The target is an ABM domain-containing protein from Vibrio nereis.

Target sequence: MVEMSSGLIKLKKGSEQAVANWKEVMSSRSDEVHDSMCAEEVHIESWFEIEVNGDTYLQWYMSADSIDKAVEIFHQSTKPIDKFHLEFLNEVAEEGVIVAKPIMNFIQ

Starting binder sequence: MYSVEELEIRAKSLIGYFRQQGDAAAAEFFLRRYEEVSKKEGEDARKGWEEFLRLAVEYLRERRAR

Modelled complex:
């Protein structure tokens, strides 16, 4: 079966350059990103930027065989792209992630 | 092999994950361990973070093995 996860990460003020760098790194090293997703059995990983009342959030959507398995593999990964991604999130994220409750997931 | 700093970042990230999922018991258990290890230095800190990660991985595996 396929699981999904989505939520909002509020960005710290002044993180614009770190976010811009992250966008550039992830897109320019997309082969590494795909290798990481493959190892995690993640099928879809989408990122969105949302502004609400002057605050900026990063939204994720992830579809994987198991979110727990993906998280386990990600945190044990020694791939440079995974280290970069984790360090980026640690740097820019405010506390208090807003997590979406899964309701319906239609997959053909 | 991870650096001590990389291990600590992973520990913090995993606590956040348990909170995000509403697993308050796991979040509290691992937060207490995080606080204990944060007081250590050098090789003691490294061993503490490695043990943290091992326990968290075991927990994730047990939780999904239903």
């Amino acid at each position: 079966m396929v699981e999904m996860s989505s939520g909002l990460i509020k960005l710290k003020k002044g993180s614009e350059q770190a976010v811009a760098n992250w966008k550039e790194v992830m897109s320019s090293r997309s082969d590494e990103v795909h290798d990481s997703m493959c190892a995690e059995e993640v099928h879809i990983e989408s990122w969105f930027e949302i502004e609400v009342n002057g605050d900026t959030y990063l939204q994720w959507y992830m579809s994987a065989d198991s979110i727990d398995k993906a998280v386990e593999i990600f945190h044990q990964s020694t791939k440079p792209i995974d280290k970069f991604h984790l360090e980026f999130l640690n740097e820019v994220a405010e506390e208090g992630v807003i997590v979406a409750k899964p309701i319906m997931n239609f997959i053909q | 092999m991870y650096s001590v700093e990389e291990l600590e970042i992973r520990a913090k990230s995993l606590i956040g994950y348990f909170r995000q999922q509403g697993d308050a018991a796991a979040a509290e258990f691992f937060l207490r361990r995080y606080e204990e290890v944060s007081k250590k230095e050098g090789e003691d800190a490294r061993k503490g973070w490695e043990e943290f990660l091992r326990l968290a991985v075991e927990y994730l595996r047990e939780r999904r093995a239903r």

Every structure and every effect on binding described here comes from computation, not experiment.

## Variant 1

Will the target be bound less tightly after I9E/R61N?

Result: Yes, far less tightly, by prediction. In the starting binder, Ile9 on helix 1 packs against target Leu86 and Asn90, and Arg61 on helix 3 forms a salt bridge with target Glu72. The variant has no reliable pose. Putting a charge beside leucine and removing a charge pair could both contribute.

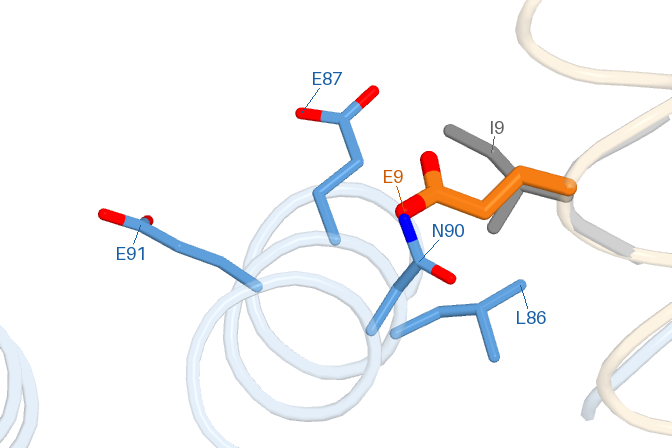
I9E overlaid on the earlier pose near target Leu86 and Asn90, with the old side chain gray, the new one orange and target residues blue. In every panel, a dashed line is a polar contact in that particular model; some don't hold up in repeat predictions, and the text doesn't count them.

## Variant 2

Is I9N/R64K positive, negative, or null for predicted affinity?

Result: Strongly negative, with no dependable pose. Lysine could in principle keep binder Arg64's salt bridge to target Glu72, so suspicion falls more on polar Asn9, a poor partner for target Leu86.

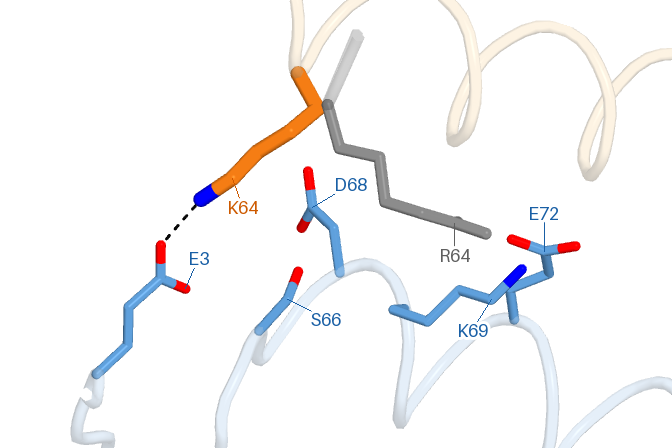
R64K near target Asp68, Lys69 and Glu72.

## Variant 3

May I ask whether R10K/L14F is bad news for binding?

Result: Yes, the prediction is very bad news. Binder Arg10 hydrogen-bonds to the backbone of target His75 and Ser77, while binder Leu14 rests against His75. The new pose is uncertain, but lysine may not reproduce arginine's bonds, and phenylalanine may crowd the histidine.

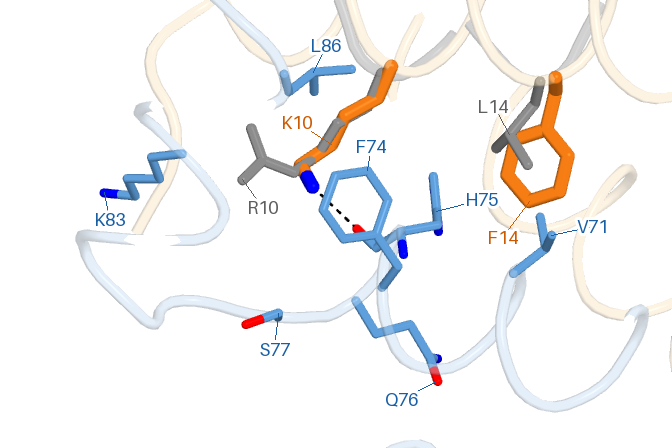
R10K/L14F near target His75, Ser77 and Leu86.

## Variant 4

Will Y2F/R10Q/R63H loosen the hold on the target?

Result: Yes, the predicted hold is much looser, and the binder cannot be placed confidently. Its Tyr2 loses the hydroxyl available to bond with the backbone of target Gln76 and Ser77, Arg10 becomes shorter and neutral, and Arg63 gives up the charge that pairs with target Asp68. Their effects cannot be separated here.

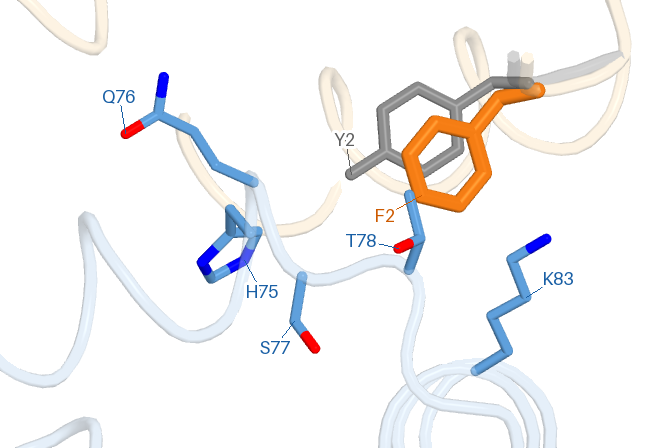
Y2F overlaid on the earlier pose near target Gln76, Ser77, Thr78 and Lys83.

## Variant 5

How would you rate I9R/R63A for affinity: positive, negative, or null?

Result: Most likely very negative. No trustworthy pose emerges. A charged side chain again replaces the binder's hydrophobic contact with target Leu86, and alanine cannot form a salt bridge to target Asp68.

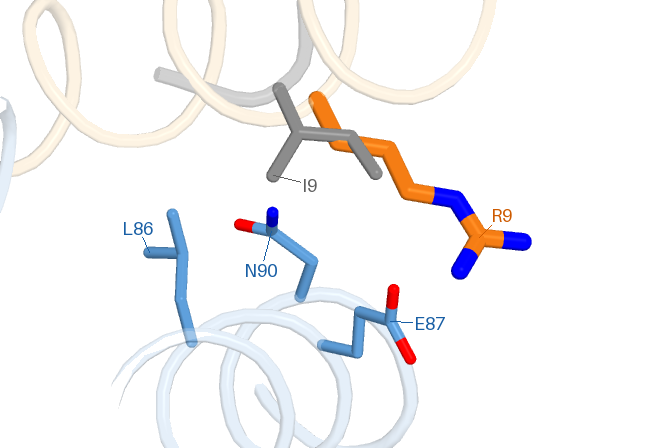
I9R near target Leu86, Glu87 and Asn90.

## Variant 6

Is R10F/Q20R/R63K bad news for binding?

Result: Yes, binding is predicted to suffer badly, leaving no settled pose. Phenylalanine cannot make binder Arg10's hydrogen bonds, and arginine brings a charge where binder Gln20 lies against target Val97 and Val99. Lys63 keeps its position's charge but shortens the reach toward target Asp68.

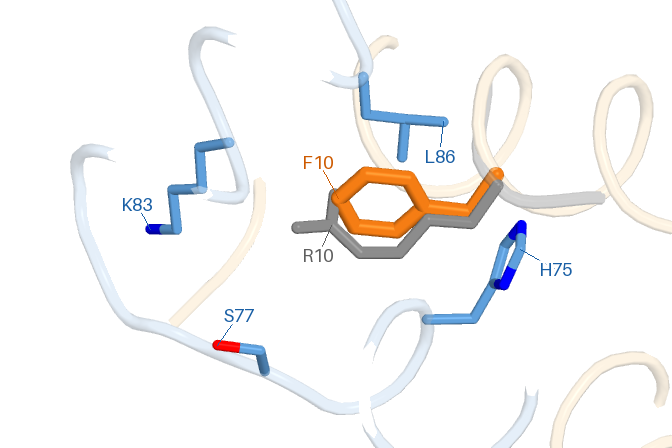
R10F overlaid on the earlier pose near target His75, Ser77 and Leu86.

## Variant 7

Will the target be bound less tightly after M1G/A25E?

Result: No, more tightly, according to the prediction. Binder Met1 has no stable contact, whereas Gly1 hydrogen-bonds through its backbone to target Lys83. Binder Tyr2 also gains a bond to the backbone of target His75, perhaps because a more flexible terminus settles closer. Position 25, on binder helix 2, makes no lasting contact either way. Both changes are carried forward.

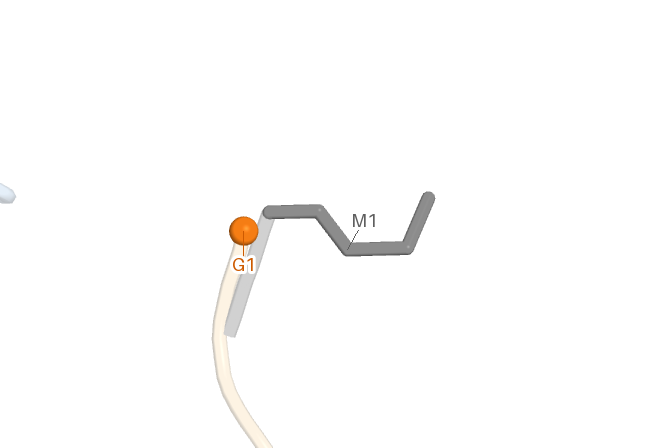
M1G, with no target residue close enough to be drawn.

## Variant 8

Is L60V/R64M positive, negative, or null for affinity?

Result: Sharply negative in the model, with no convincing pose. Binder Leu60 packs against target Asp68 and Glu72; valine reaches less far and favors helices less. Methionine also cannot keep binder Arg64's salt bridge with Glu72.

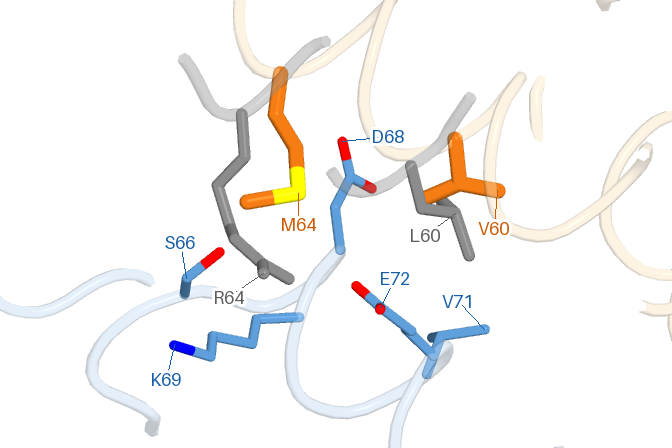
L60V/R64M near target Asp68, Lys69 and Glu72.

## Variant 9

Would you call Q21M/V57L bad news for binding?

Result: Yes, predicted binding is weaker. Binder position 21 still only grazes target Asp68, and Leu57 touches target Glu72 and Gln76 just as valine does. Binder Tyr17 gains packing on Asp68, but Gly1 loses its bond to target Lys83. The contacts at the changed positions do not explain the decline.

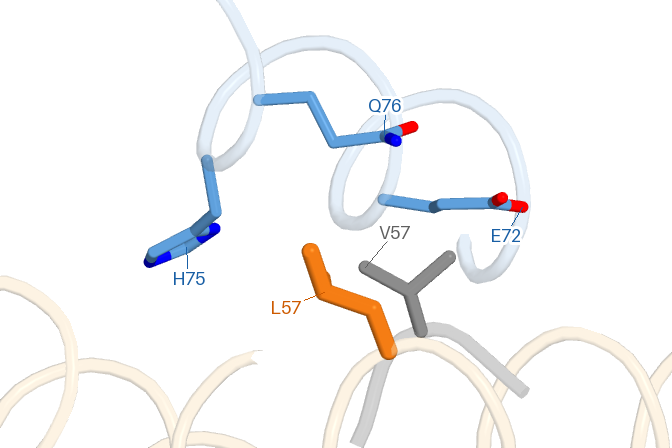
V57L near target Glu72, His75 and Gln76.

## Variant 10

Will Y2F/G48A weaken the grip on the target?

Result: No, the modelled grip is tighter. Binder Phe2 gives up tyrosine's hydrogen bonds to the target backbone but packs against target Gln76, Ser77, Thr78 and Lys83, suggesting that the ring matters more than the hydroxyl. Binder Ala48 has no steady contact, though it may stabilize helix 3. Both changes are kept, and variant 4's loss now looks more attributable to R10Q or R63H.

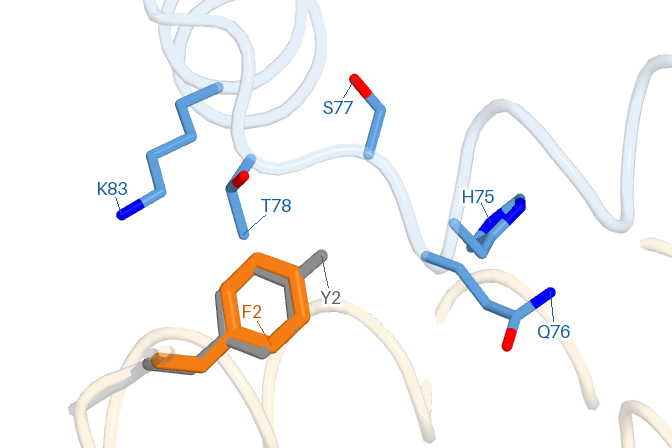
Y2F near target Gln76, Ser77, Thr78 and Lys83.

## Variant 11

How does K40M/Y59R/R64A rate for affinity: positive, negative, or null?

Result: Positive, most likely. Binder Ala64 loses the salt bridge to target Glu72 and only brushes target Ser66, Asp68 and Lys69. Binder Leu60 shifts from target Asp68 to the hydrophobic Val71, and binder Arg63 gains packing on Asp68. Binder positions 40 and 59 have no steady contact before or after. Helix 3 may sit better, though no single change can be credited. All three join the best design so far.

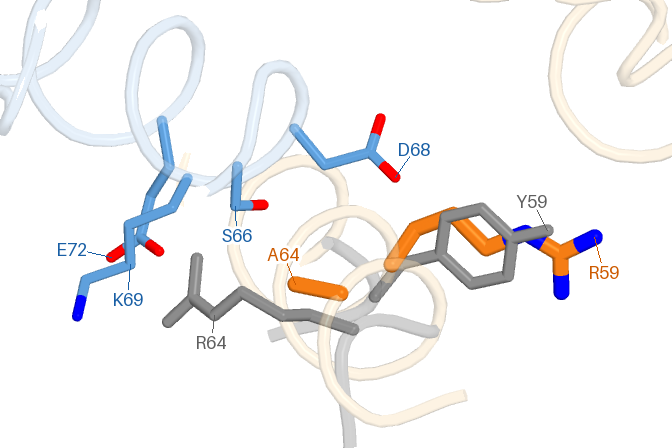
R64A/Y59R with target Ser66, Asp68, Lys69 and Glu72.

## Variant 12

May I ask whether Y17H/L53M/L60F is bad news for binding?

Result: Yes, the computed loss is large and the pose unresolved. Binder Tyr17 packs against target Ile67, Asp68 and Val71 and hydrogen-bonds to Asp68, a combination the smaller histidine may not manage. Phe60 could crowd target Val71, while binder Leu53 has only a glancing contact with target His75 to lose.

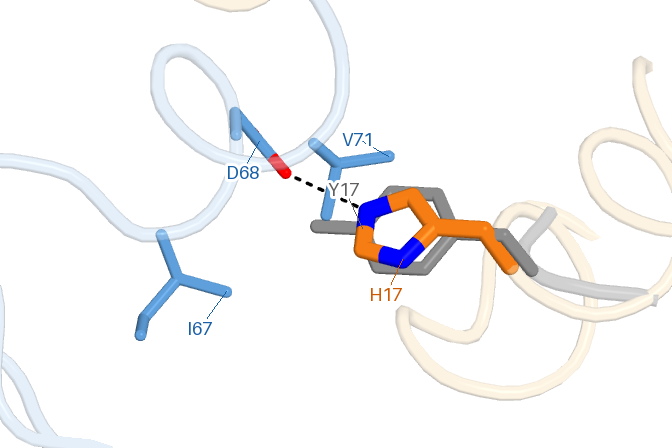
Y17H near target Ile67, Asp68 and Val71.

## Variant 13

Will the target be bound less tightly after R10H/A64P?

Result: Yes, much less tightly, by prediction. Binder His10 still packs on target His75 and Leu86 but loses the hydrogen bond to the His75 backbone. Pro64 makes no stable contact and may distort the end of helix 3. New contacts from binder Lys12 to target Asn90 and binder Ser13 to His75 apparently do not compensate.

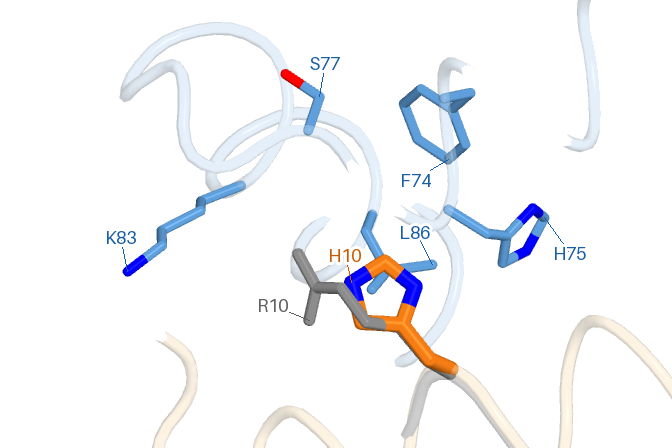
R10H near target His75, Ser77 and Leu86.

## Variant 14

Is R63K/A64V positive, negative, or null for affinity?

Result: Most likely strongly negative. Binder Lys63 still touches target Asp68, but the salt bridge is gone, so keeping the charge does not preserve the interaction. Binder Val64 adds packing on target Asp68 and Lys69, though its branched side chain may fit this polar spot poorly.

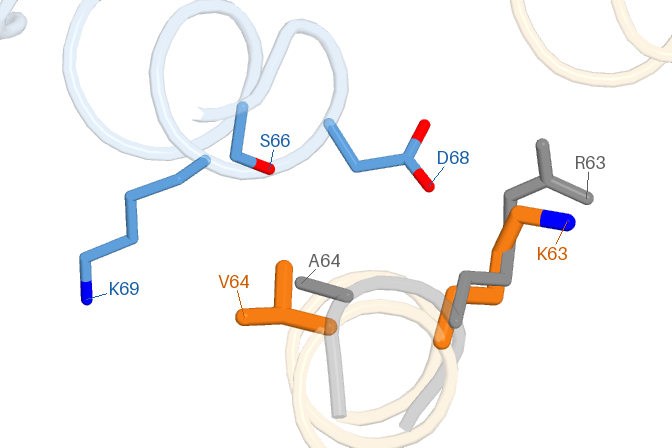
R63K/A64V near target Ser66, Asp68 and Lys69.

## Variant 15

Is I9H/Y17H bad news for binding?

Result: Yes, very bad news in the model, which finds no reliable pose. Both changes put a polar ring on binder helix 1 where it meets hydrophobic target residues: Leu86 for position 9, and Ile67 and Val71 for position 17.

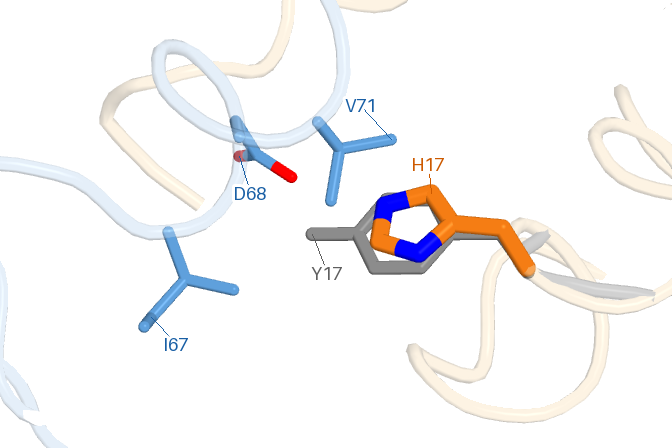
Y17H overlaid on the earlier pose near target Ile67, Asp68 and Val71.

## Variant 16

Will R10L/Q20F/V57A loosen the hold on the target?

Result: Yes, predicted binding is far weaker and the placement uncertain. Binder Leu10 cannot supply arginine's bond to the target His75 backbone, and Ala57 offers target Glu72 and Gln76 less surface. Phe20 might suit target Val97 and Val99, but any benefit is hidden in this combination.

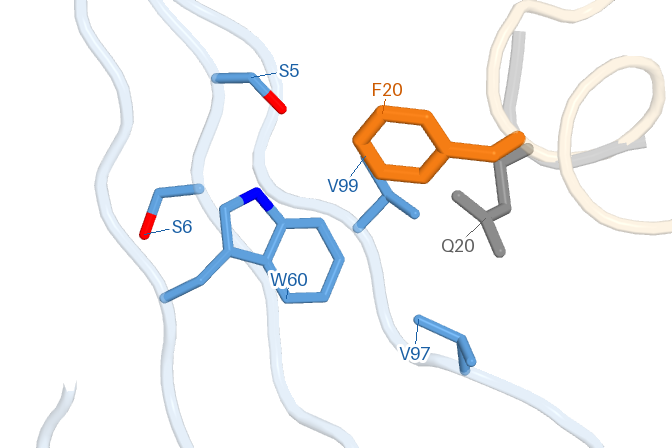
Q20F overlaid on the earlier pose near target Trp60, Val97 and Val99.

## Variant 17

How would you rate F2S/Y17W for affinity: positive, negative, or null?

Result: Very negative, most likely, with no credible pose. Serine removes the binder ring lying against the target's Ser77–Thr78 loop. Tryptophan stays aromatic, but it lacks tyrosine's hydroxyl for target Asp68 and may be too wide beside target Ile67 and Val71.

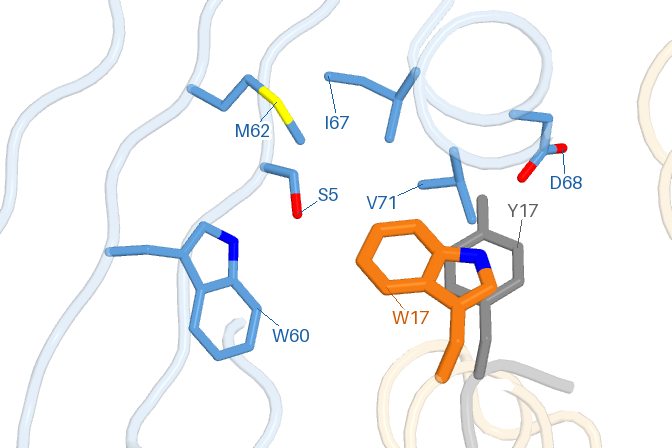
Y17W near target Trp60, Ile67, Asp68 and Val71.

## Variant 18

Would you call I9M/L14D/Y17T bad news for binding?

Result: Yes, the expected loss is large, and no firm pose remains. Binder Met9 stays hydrophobic, but Asp14 puts a charge where leucine packs on target His75, and Thr17 is probably too short to span target Ile67, Asp68 and Val71.

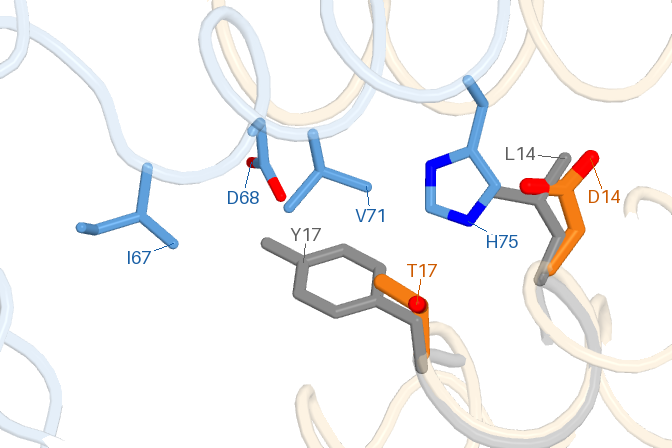
L14D/Y17T overlaid on the earlier pose near target Asp68, Val71 and His75.

## What the predictions favor

The best design overall is variant 11, carrying M1G/Y2F/A25E/K40M/G48A/Y59R/R64A. It is predicted to bind far better than the start, with a confidently modelled interface.

Final binder sequence: GFSVEELEIRAKSLIGYFRQQGDAEAAEFFLRRYEEVSKMEGEDARKAWEEFLRLAVERLRERAAR

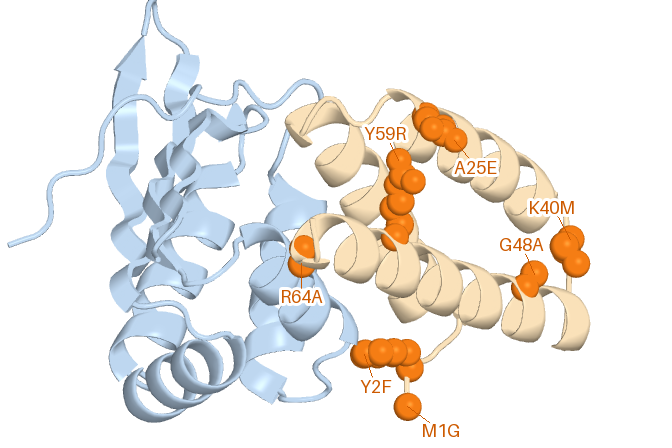
The final complex, with the target pale blue, the binder pale orange and side chains that differ from the start as orange spheres.

Because every variant combines changes, each preference is an inference. Along binder helix 1, the predictions favor hydrophobic Ile9 against target Leu86, Arg10 bonding to the target His75 backbone, and Ser13 and Leu14 against that same histidine. Tyr17 supplies both a ring for target Ile67 and Val71 and a hydroxyl for Asp68. Binder Glu6 pairs with target Lys83, and binder Gln20 covers target Val97 and Val99.

On binder helix 3, they favor aliphatic Val57 and Leu60 around target Val71, Glu72 and Gln76, with Arg61 and Arg63 pairing with target Glu72 and Asp68 respectively. At the binder's ends, an aromatic ring suits position 2, and alanine suffices at 64.

The predictions argue against polar or charged residues at binder position 9 and against replacing Arg10, Leu14, Tyr17, Leu60 or Arg63, even with similar side chains. All the predicted gains leave those residues intact and change only the interface's edges and positions outside it.